The target is a YlbF family regulator from a Gemmatimonadota bacterium, possibly just one domain of the protein. Its site is mostly helical, a strip of hydrophobic and aromatic side chains broken up by polar groups, with an acidic patch to one side.

Target sequence: MSALLNMAKDLGGALARTDEYQALRRAIRAADEDEDLTRLRQEMDGLEGRVSEALRAGQEPEEALAEQYNDTFGRLQTNASYQRLVAAQSNFDKVLMRVNETITRGLEEGGESRIILPS

The binder is a 118-residue nanobody, numbered sequentially along its chain rather than by an antibody scheme.

Starting design: QVQLVESGGGLVQPGGSLRLSCAASGFTFGRYPMNWYRQVPGQGLEWVTSIDFNGGTNYADSVKGRFTVSRDNPKSTVSLQMNSLKPEDTGVYYCMAQLSSRPDNNHWGQGTQVTVSS

Folding the sequences together gives this model.
């Protein structure tokens, strides 16, 4: 158990050193420093909550709410810090996917080399 | 599981047209905005257009007046009509479902290649 957990921590360290992770960290910092983006994300969170509340009550959102949602969503999508954050997150997600695929191969190979026929 | 599959890409002459389609499954399609992004050579990932759950649309300045996004909620599809295509529109076009404003809750298709060349 300890050896496995140490390997997992070492993997986390290696992931943190990738160019993709470093770019994601820079994009997060830039997004945090962008006051317009922070306001837009807060507005979107509120609007998403109100839309979700209406739908859970079995109602369609009122036209004014839907219009606000679309307008704020458009402004979010055109914000440069947000666009960079979306791209950086996507690139790092691809790294994680490759790591997960490699772990799966390791499981398959380990299982094959240790197959014991039951009686 | 969320799955998005793009189609309709290809090679086209400048000034031509293409219609992209994205088939969605694994989530309640009609409740969420849908997006088109493109990976343009030398420029990275670029937002192109969005359509929200009630049909409202937004476009990047570079494509306004030339591109039209639409959705067919009963068929769980989103489409992108691209007219007056230019060489700078060349890239891989991705459909993306945004299930919240958080970038880590976005789901991407595999992409379809659009090449605008003589």
């Amino acid at each position: 158990m300890s050896a496995l957990l140490n390997m997992a921590k070492d993997l986390g360290g290696a992931l943190a050193r990738t160019d993709e992770y470093q770019a994601l960290r820079r994009a997060i910092r830039a997004a945090d420093e962008d006051e317009d983006l922070t306001r837009l994300r807060q507005e979107m969170d509120g609007l998403e909550g109100r839309v979700s509340e209406a739908l859970r009550a079995g109602q369609e959102p009122e036209e004014a709410l839907a219009e606000q949602y679309n307008d704020t969503f458009g402004r979010l999508q055109t914000n440069a810090s947000y666009q960079r954050l979306v791209a950086a997150q996507s690139n790092f997600d691809k790294v994680l996917m490759r790591v997960n695929e490699t772990i799966t191969r390791g499981l398959e190979e380990g299982g094959e080399s240790r197959i014991i026929l039951p009686s | 599981q969320v799955q998005l599959v793009e189609s309709g890409g290809g090679l086209v002459q400048p000034g031509g047209s293409l219609r992209l389609s994205c088939a969605a499954s694994g989530f309640t399609f009609g409740r969420y905005p849908m997006n088109w992004y493109r990976q343009v050579p030398g420029q990275g990932l670029e937002w192109v257009t969005s359509i929200d759950f009630n049909g409202g649309t937004n476009y990047a300045d570079s494509v306004k007046g030339r591109f039209t996004v639409s959705r067919d909620n009963p068929k769980s599809t989103v489409s992108l009509q691209m007219n007056s295509l230019k060489p700078e529109d060349t890239g891989v076009y991705y459909c993306m479902a945004q299930l919240s404003s958080r970038p880590d809750n976005n789901h991407w298709g595999q992409g379809t290649q659009v090449t605008v060349s003589s």

All the structures here are computer models, and every effect on binding is predicted from them, not measured.

At the outset, the nanobody's CDR2 lies along the target's A66 to G74, its framework covers Q77, T78, V86 and A87, and its CDR3 reaches from the acidic D45 and E48 across to Y82 and Q89. Each step changes the template, meaning the best design so far, and is compared with it.

We begin in CDR2 with G56->Y, and the variant seems, in the model, to bind about as strongly as the template. The glycine only grazes the target's N70, whereas the tyrosine rests against it. Meanwhile the binder's F53 loses the target's V51 and P61, and its Y37 loses a hydrogen bond to Q77, so gains and losses may cancel. The glycine stays.

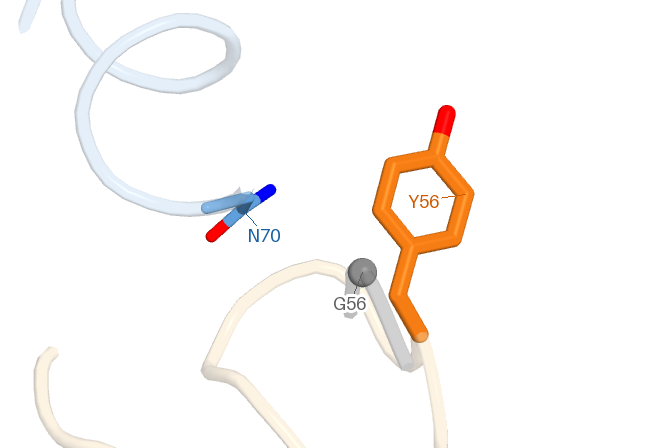
G56->Y beside the target's N70, with the old side chain in gray, the new one in orange and target residues in blue. In every panel, a dashed line is a polar contact in that particular model; the discussion ignores those that don't recur across predictions.

The S101->N variant, changed in CDR3, is predicted to bind far better. The serine sits against the target's M44 and hydrogen-bonds to D45 and, through its own backbone, to E48. Asparagine keeps the D45 bond, lies against R41 and bonds to that residue's backbone, while its own backbone now pairs with Y82. A longer side chain ending in an amide, both donor and acceptor, probably bridges this polar patch better. This becomes the template.

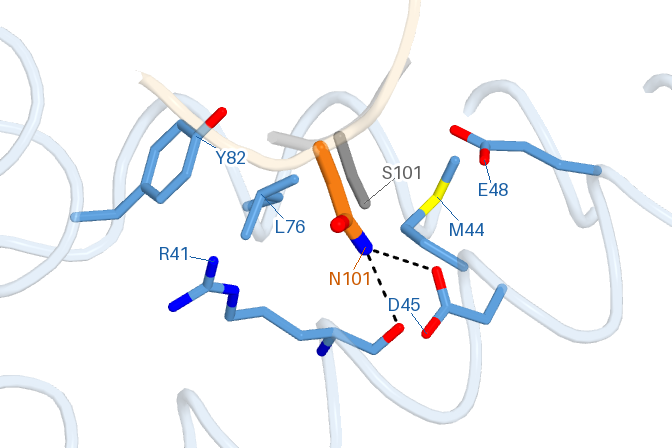
S101->N among the target's R41, M44, D45, E48 and Y82.

If the binder takes on N58->Y, its engagement will likely be impaired. Both residues hydrogen-bond to the backbone of the target's N70 and touch G74, and the ring adds F73. Around it, however, CDR2 trades contacts, with the binder's D52 losing its bond to N70 while N54 gains one. The contacts do not clearly explain the predicted loss, and N58 is kept.

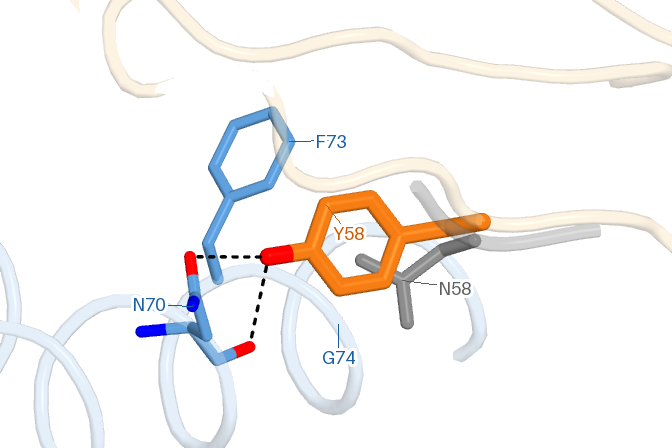
N58->Y with the target's N70, F73 and G74.

Set against the template, R31->L/F53->I/D104->G is computed to be a far weaker binder, with no reliable placement on the target. In the template, R31 of CDR1 touches the target's L55 and bonds to S52, F53 nestles among V51, P61, A66 and Y69, and D104 only brushes Q89. Losing the ring from that hydrophobic cluster is a plausible cause, but the three changes cannot be separated. None is kept.

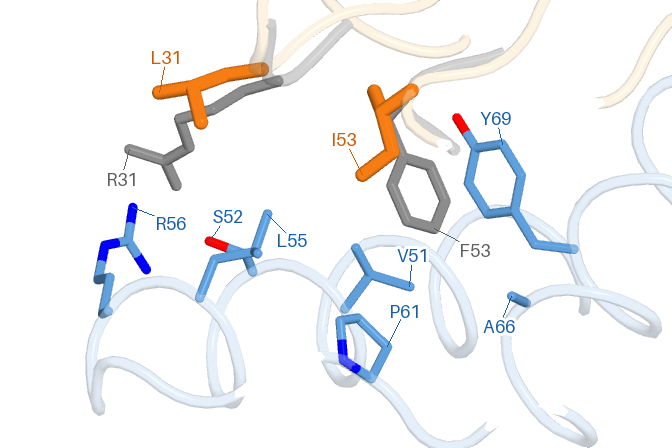
F53->I and R31->L, with the variant laid onto the earlier design's pose, near the target's V51, S52, L55, R56, P61, A66 and Y69.

For P103->Y in CDR3, the predicted verdict is neutral. Proline lies on the target's Y82, L85, V86 and Q89. Tyrosine holds on to L85 and Q89 but exchanges the other two for I28. The larger ring apparently moves the contact without improving it, so the proline remains.

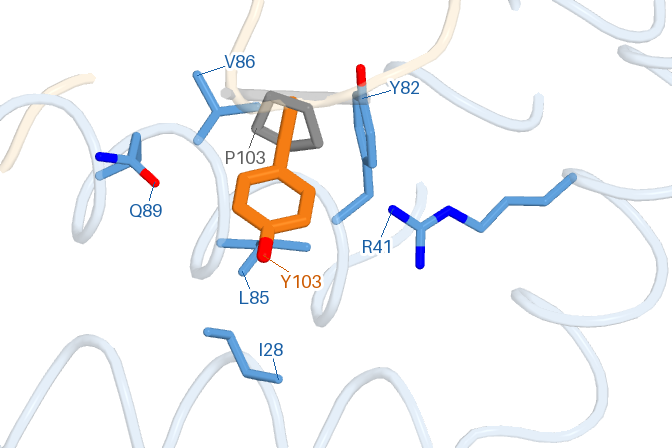
P103->Y with the target's I28, Y82, L85, V86 and Q89.

With S50->I, the modelled interaction is severely undermined. The small CDR2 serine sits against the target's F73, while isoleucine meets Q77 and T78 instead. Further along, the binder's D52 comes away from Y69 and F53 from V51. A branched side chain may be too bulky here, shifting the nanobody on the helix. The serine stays.

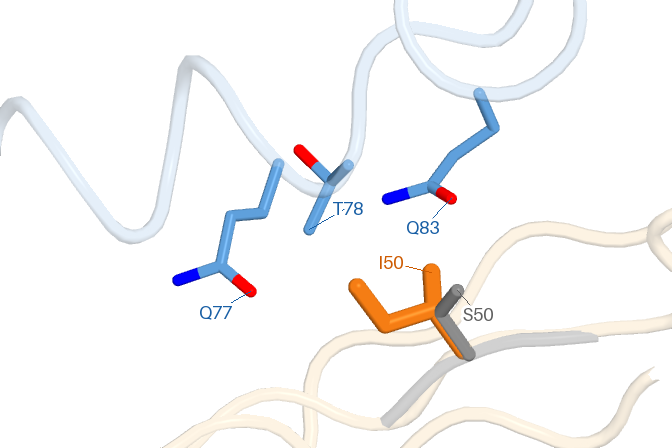
S50->I, with the old binder laid onto the new pose, near the target's Q77, T78 and Q83.

The D104->E variant appears, by prediction, to bind more strongly than the template. Aspartate scarcely reaches the target's Q89, and glutamate, with the same charge and one more methylene, settles against it. The binder's N35 also takes over from Y37 in hydrogen-bonding to Q77. The extra reach is a likely reason for the gain, and E104 is carried forward.

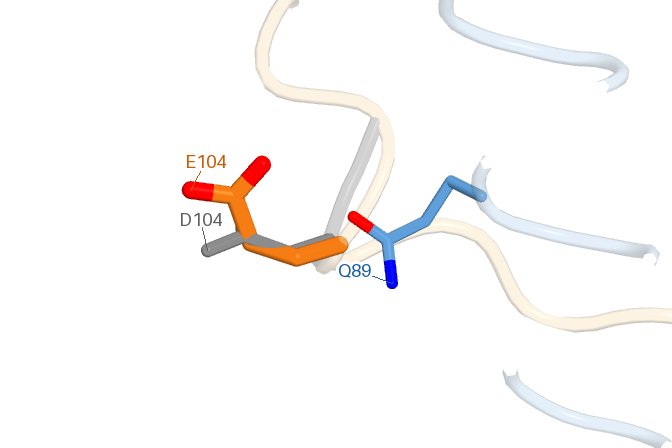
D104->E beside the target's Q89.

R31->S is also expected to bind better. Neither residue does more than skim the target's L55, so direct contact explains little. Earlier models put the arginine near the target's R56, and removing a like charge may help, although that is uncertain. Elsewhere, the binder's D52 gains F73, and N101 gains M44 and bonds to the side chain of R41 instead of its backbone. The serine joins the template.

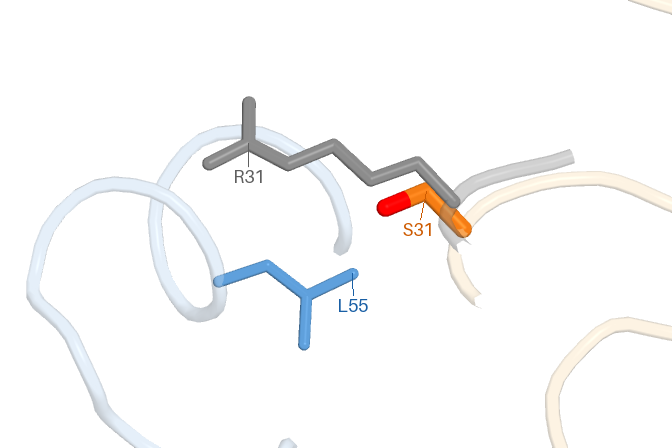
R31->S near the target's L55.

If the binder reverts through N101->S, its engagement will likely be greatly impaired. By now the asparagine hydrogen-bonds to the target's R41, D45 and E48, touches M44 and makes several backbone bonds. Serine retains only the backbone bond to Y82. This agrees with the earlier exchange in the other direction and suggests that serine is too short to span the patch. N101 is retained.

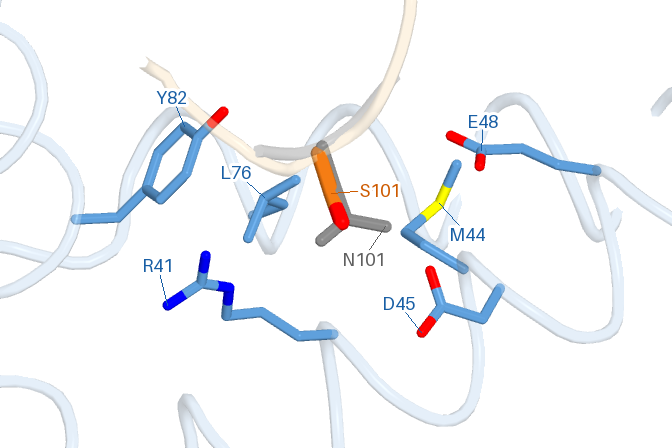
N101->S among the target's R41, M44, D45, E48 and Y82.

Compared with the template, N101->Y is a weaker binder in the prediction. Tyrosine covers the target's R41, M44 and D45 and still bonds to D45 and Y82, but the hydrogen bonds to R41 and E48 are gone. Length alone, then, seems insufficient, since a ring with one hydroxyl does not reproduce the amide's network. The template is unchanged.

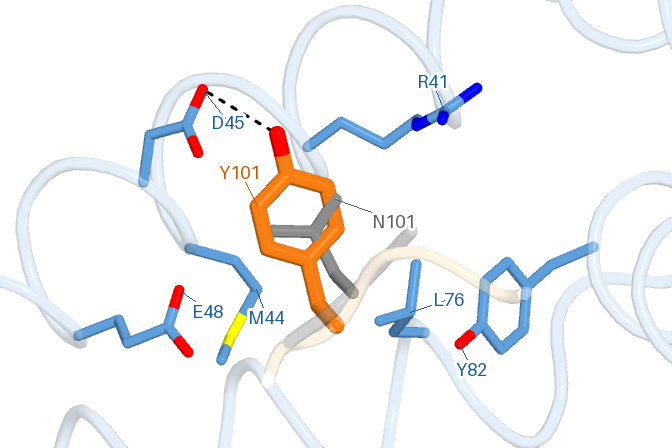
N101->Y among the target's R41, M44, D45, E48 and Y82.

For Q98->L in CDR3, the computed verdict is a large loss. Glutamine lies against the target's F73 while hydrogen-bonding to Q77 and Y82. Leucine preserves only the F73 contact, and the binder's N35 and S50 lose their bonds to Q77 too, although Y37 regains one. The amide probably anchors a polar network that a hydrocarbon of similar size cannot support. Q98 stays.

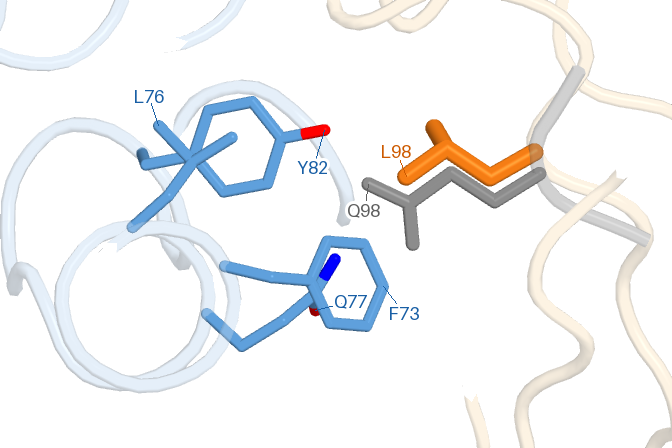
Q98->L with the target's F73, Q77 and Y82.

With D52->T/F53->Y/G56->A, all in CDR2, the predicted interaction is reinforced. Threonine keeps the aspartate's contacts with the target's Y69 and F73 and adds a hydrogen bond to N70. Tyrosine, like phenylalanine, sits among V51, P61 and Y69, trading A66 for L55. Alanine rests on N70, which glycine hardly reaches. The loop seems to fit more closely, though no single change can take the credit. All three enter the template.

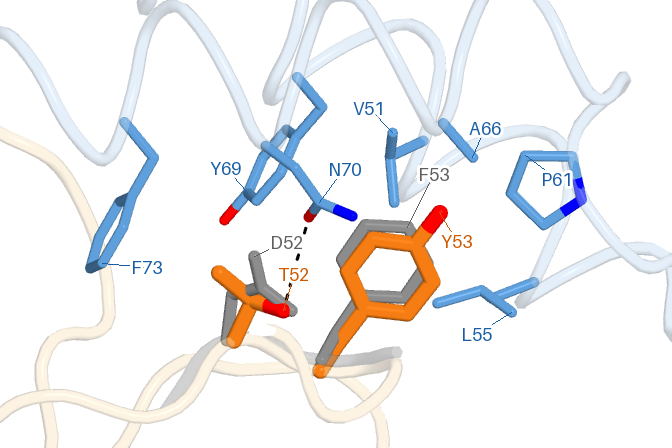
F53->Y and D52->T against the target's V51, L55, P61, A66, Y69, N70 and F73.

The N101->Q variant looks, in the model, to bind about as strongly as the template. Glutamine keeps the hydrogen bonds to the target's R41 and D45 and the backbone bonds to E48 and Y82. It gives up the side-chain bond to E48 but lies more closely on D45. Either amide apparently suits this patch, and asparagine remains in place.

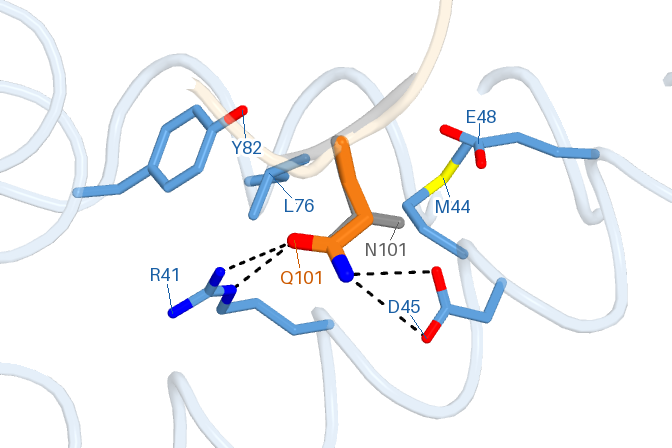
N101->Q among the target's R41, M44, D45, E48 and Y82.

Next door, S100->Y probably binds worse, according to the prediction. The serine makes only glancing contact with the target's E48 and Y82, and the tyrosine no more than grazes E48. The neighboring N101, however, loses its hold on R41 and its backbone bond to E48. The added bulk may disturb the loop that positions the asparagine. S100 is kept.

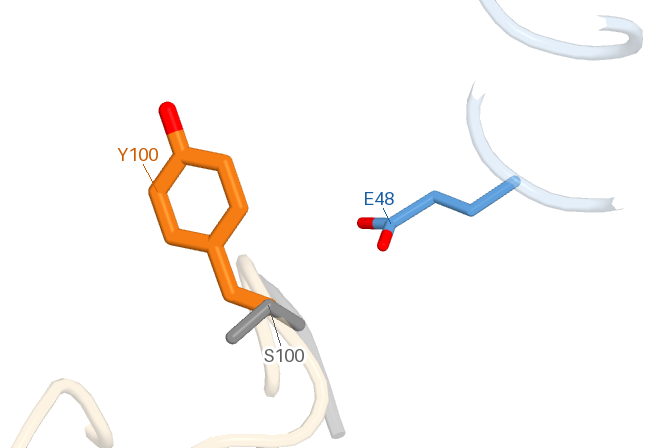
S100->Y near the target's E48.

If the binder takes on Y53->S/N101->Y/P103->G, its engagement is expected to be badly impaired, and no dependable complex emerges. The changes remove the ring lying among the target's V51, L55, P61 and Y69, the amide bridging R41, D45 and E48, and the proline on Y82, L85, V86 and Q89. N101->Y is already unfavorable alone, but the shares of the other two are unknown. All are discarded.

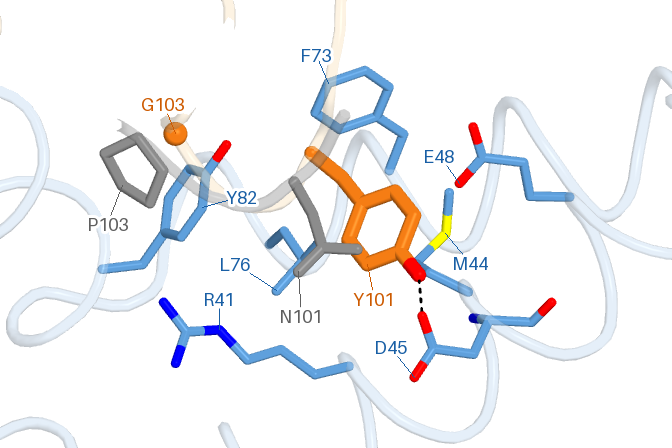
N101->Y and P103->G with the target's R41, M44, D45, E48, F73 and Y82.

Against the template, T52->D/Q98->K/R102->K is predicted to be a far weaker binder, again without a trustworthy pose. In the template, T52 bonds to the target's N70, Q98 bonds to Q77 and Y82, and R102 forms a salt bridge with D45. Earlier templates tolerate D52, and K102 keeps the positive charge, so suspicion falls on losing the Q98 amide, as with leucine. That remains an inference, and none of these changes is adopted.

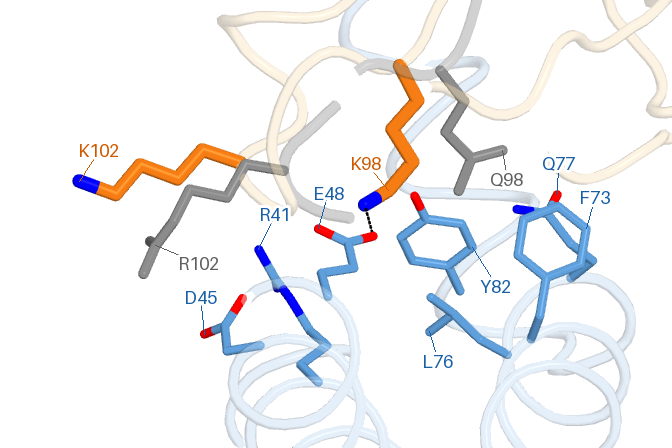
Q98->K and R102->K with the target's R41, D45, E48, F73, Q77 and Y82.

The best design overall carries R31->S/D52->T/F53->Y/G56->A/S101->N/D104->E. It is predicted to bind far better than the starting nanobody, and its modelled interface is well defined.

Final design: QVQLVESGGGLVQPGGSLRLSCAASGFTFGSYPMNWYRQVPGQGLEWVTSITYNGATNYADSVKGRFTVSRDNPKSTVSLQMNSLKPEDTGVYYCMAQLSNRPENNHWGQGTQVTVSS

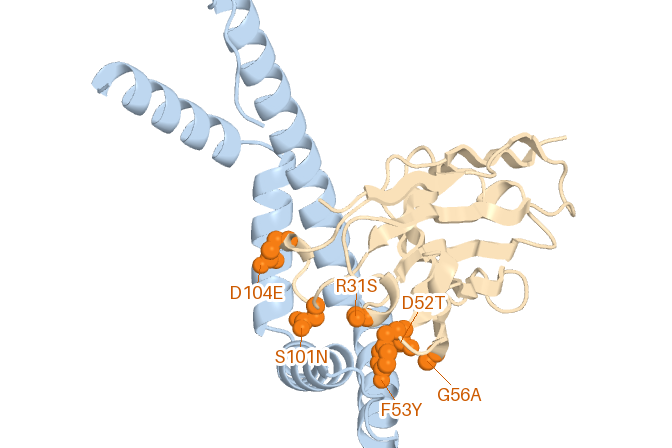
The whole final complex, with the target in pale blue, the binder in pale orange and the side chains that differ from the start as orange spheres.

For this target, the predictions favor two amides in CDR3: asparagine or glutamine at binder position 101, facing R41, D45 and E48, and glutamine at 98, bonding to Q77 and Y82. Around them, the best model has a small serine at 100, arginine at 102 pairing with D45, proline at 103 (where tyrosine is tolerated) and glutamate at 104 reaching Q89. In CDR2, the predictions favor a small serine at 50 against the target's F73 and, as a set, threonine at 52 and alanine at 56 on N70 with tyrosine at 53 among V51, L55, P61 and Y69. Serine is preferred to arginine at 31, and the binder's Y37, L45, W47 and W108 supply framework packing throughout.

The changes to avoid, by the same predictions, are added bulk at binder positions 50, 58 and 100 and loss of the amide at 98 or 101. Giving up the ring at 53 also looks risky, though it is only tested alongside other changes.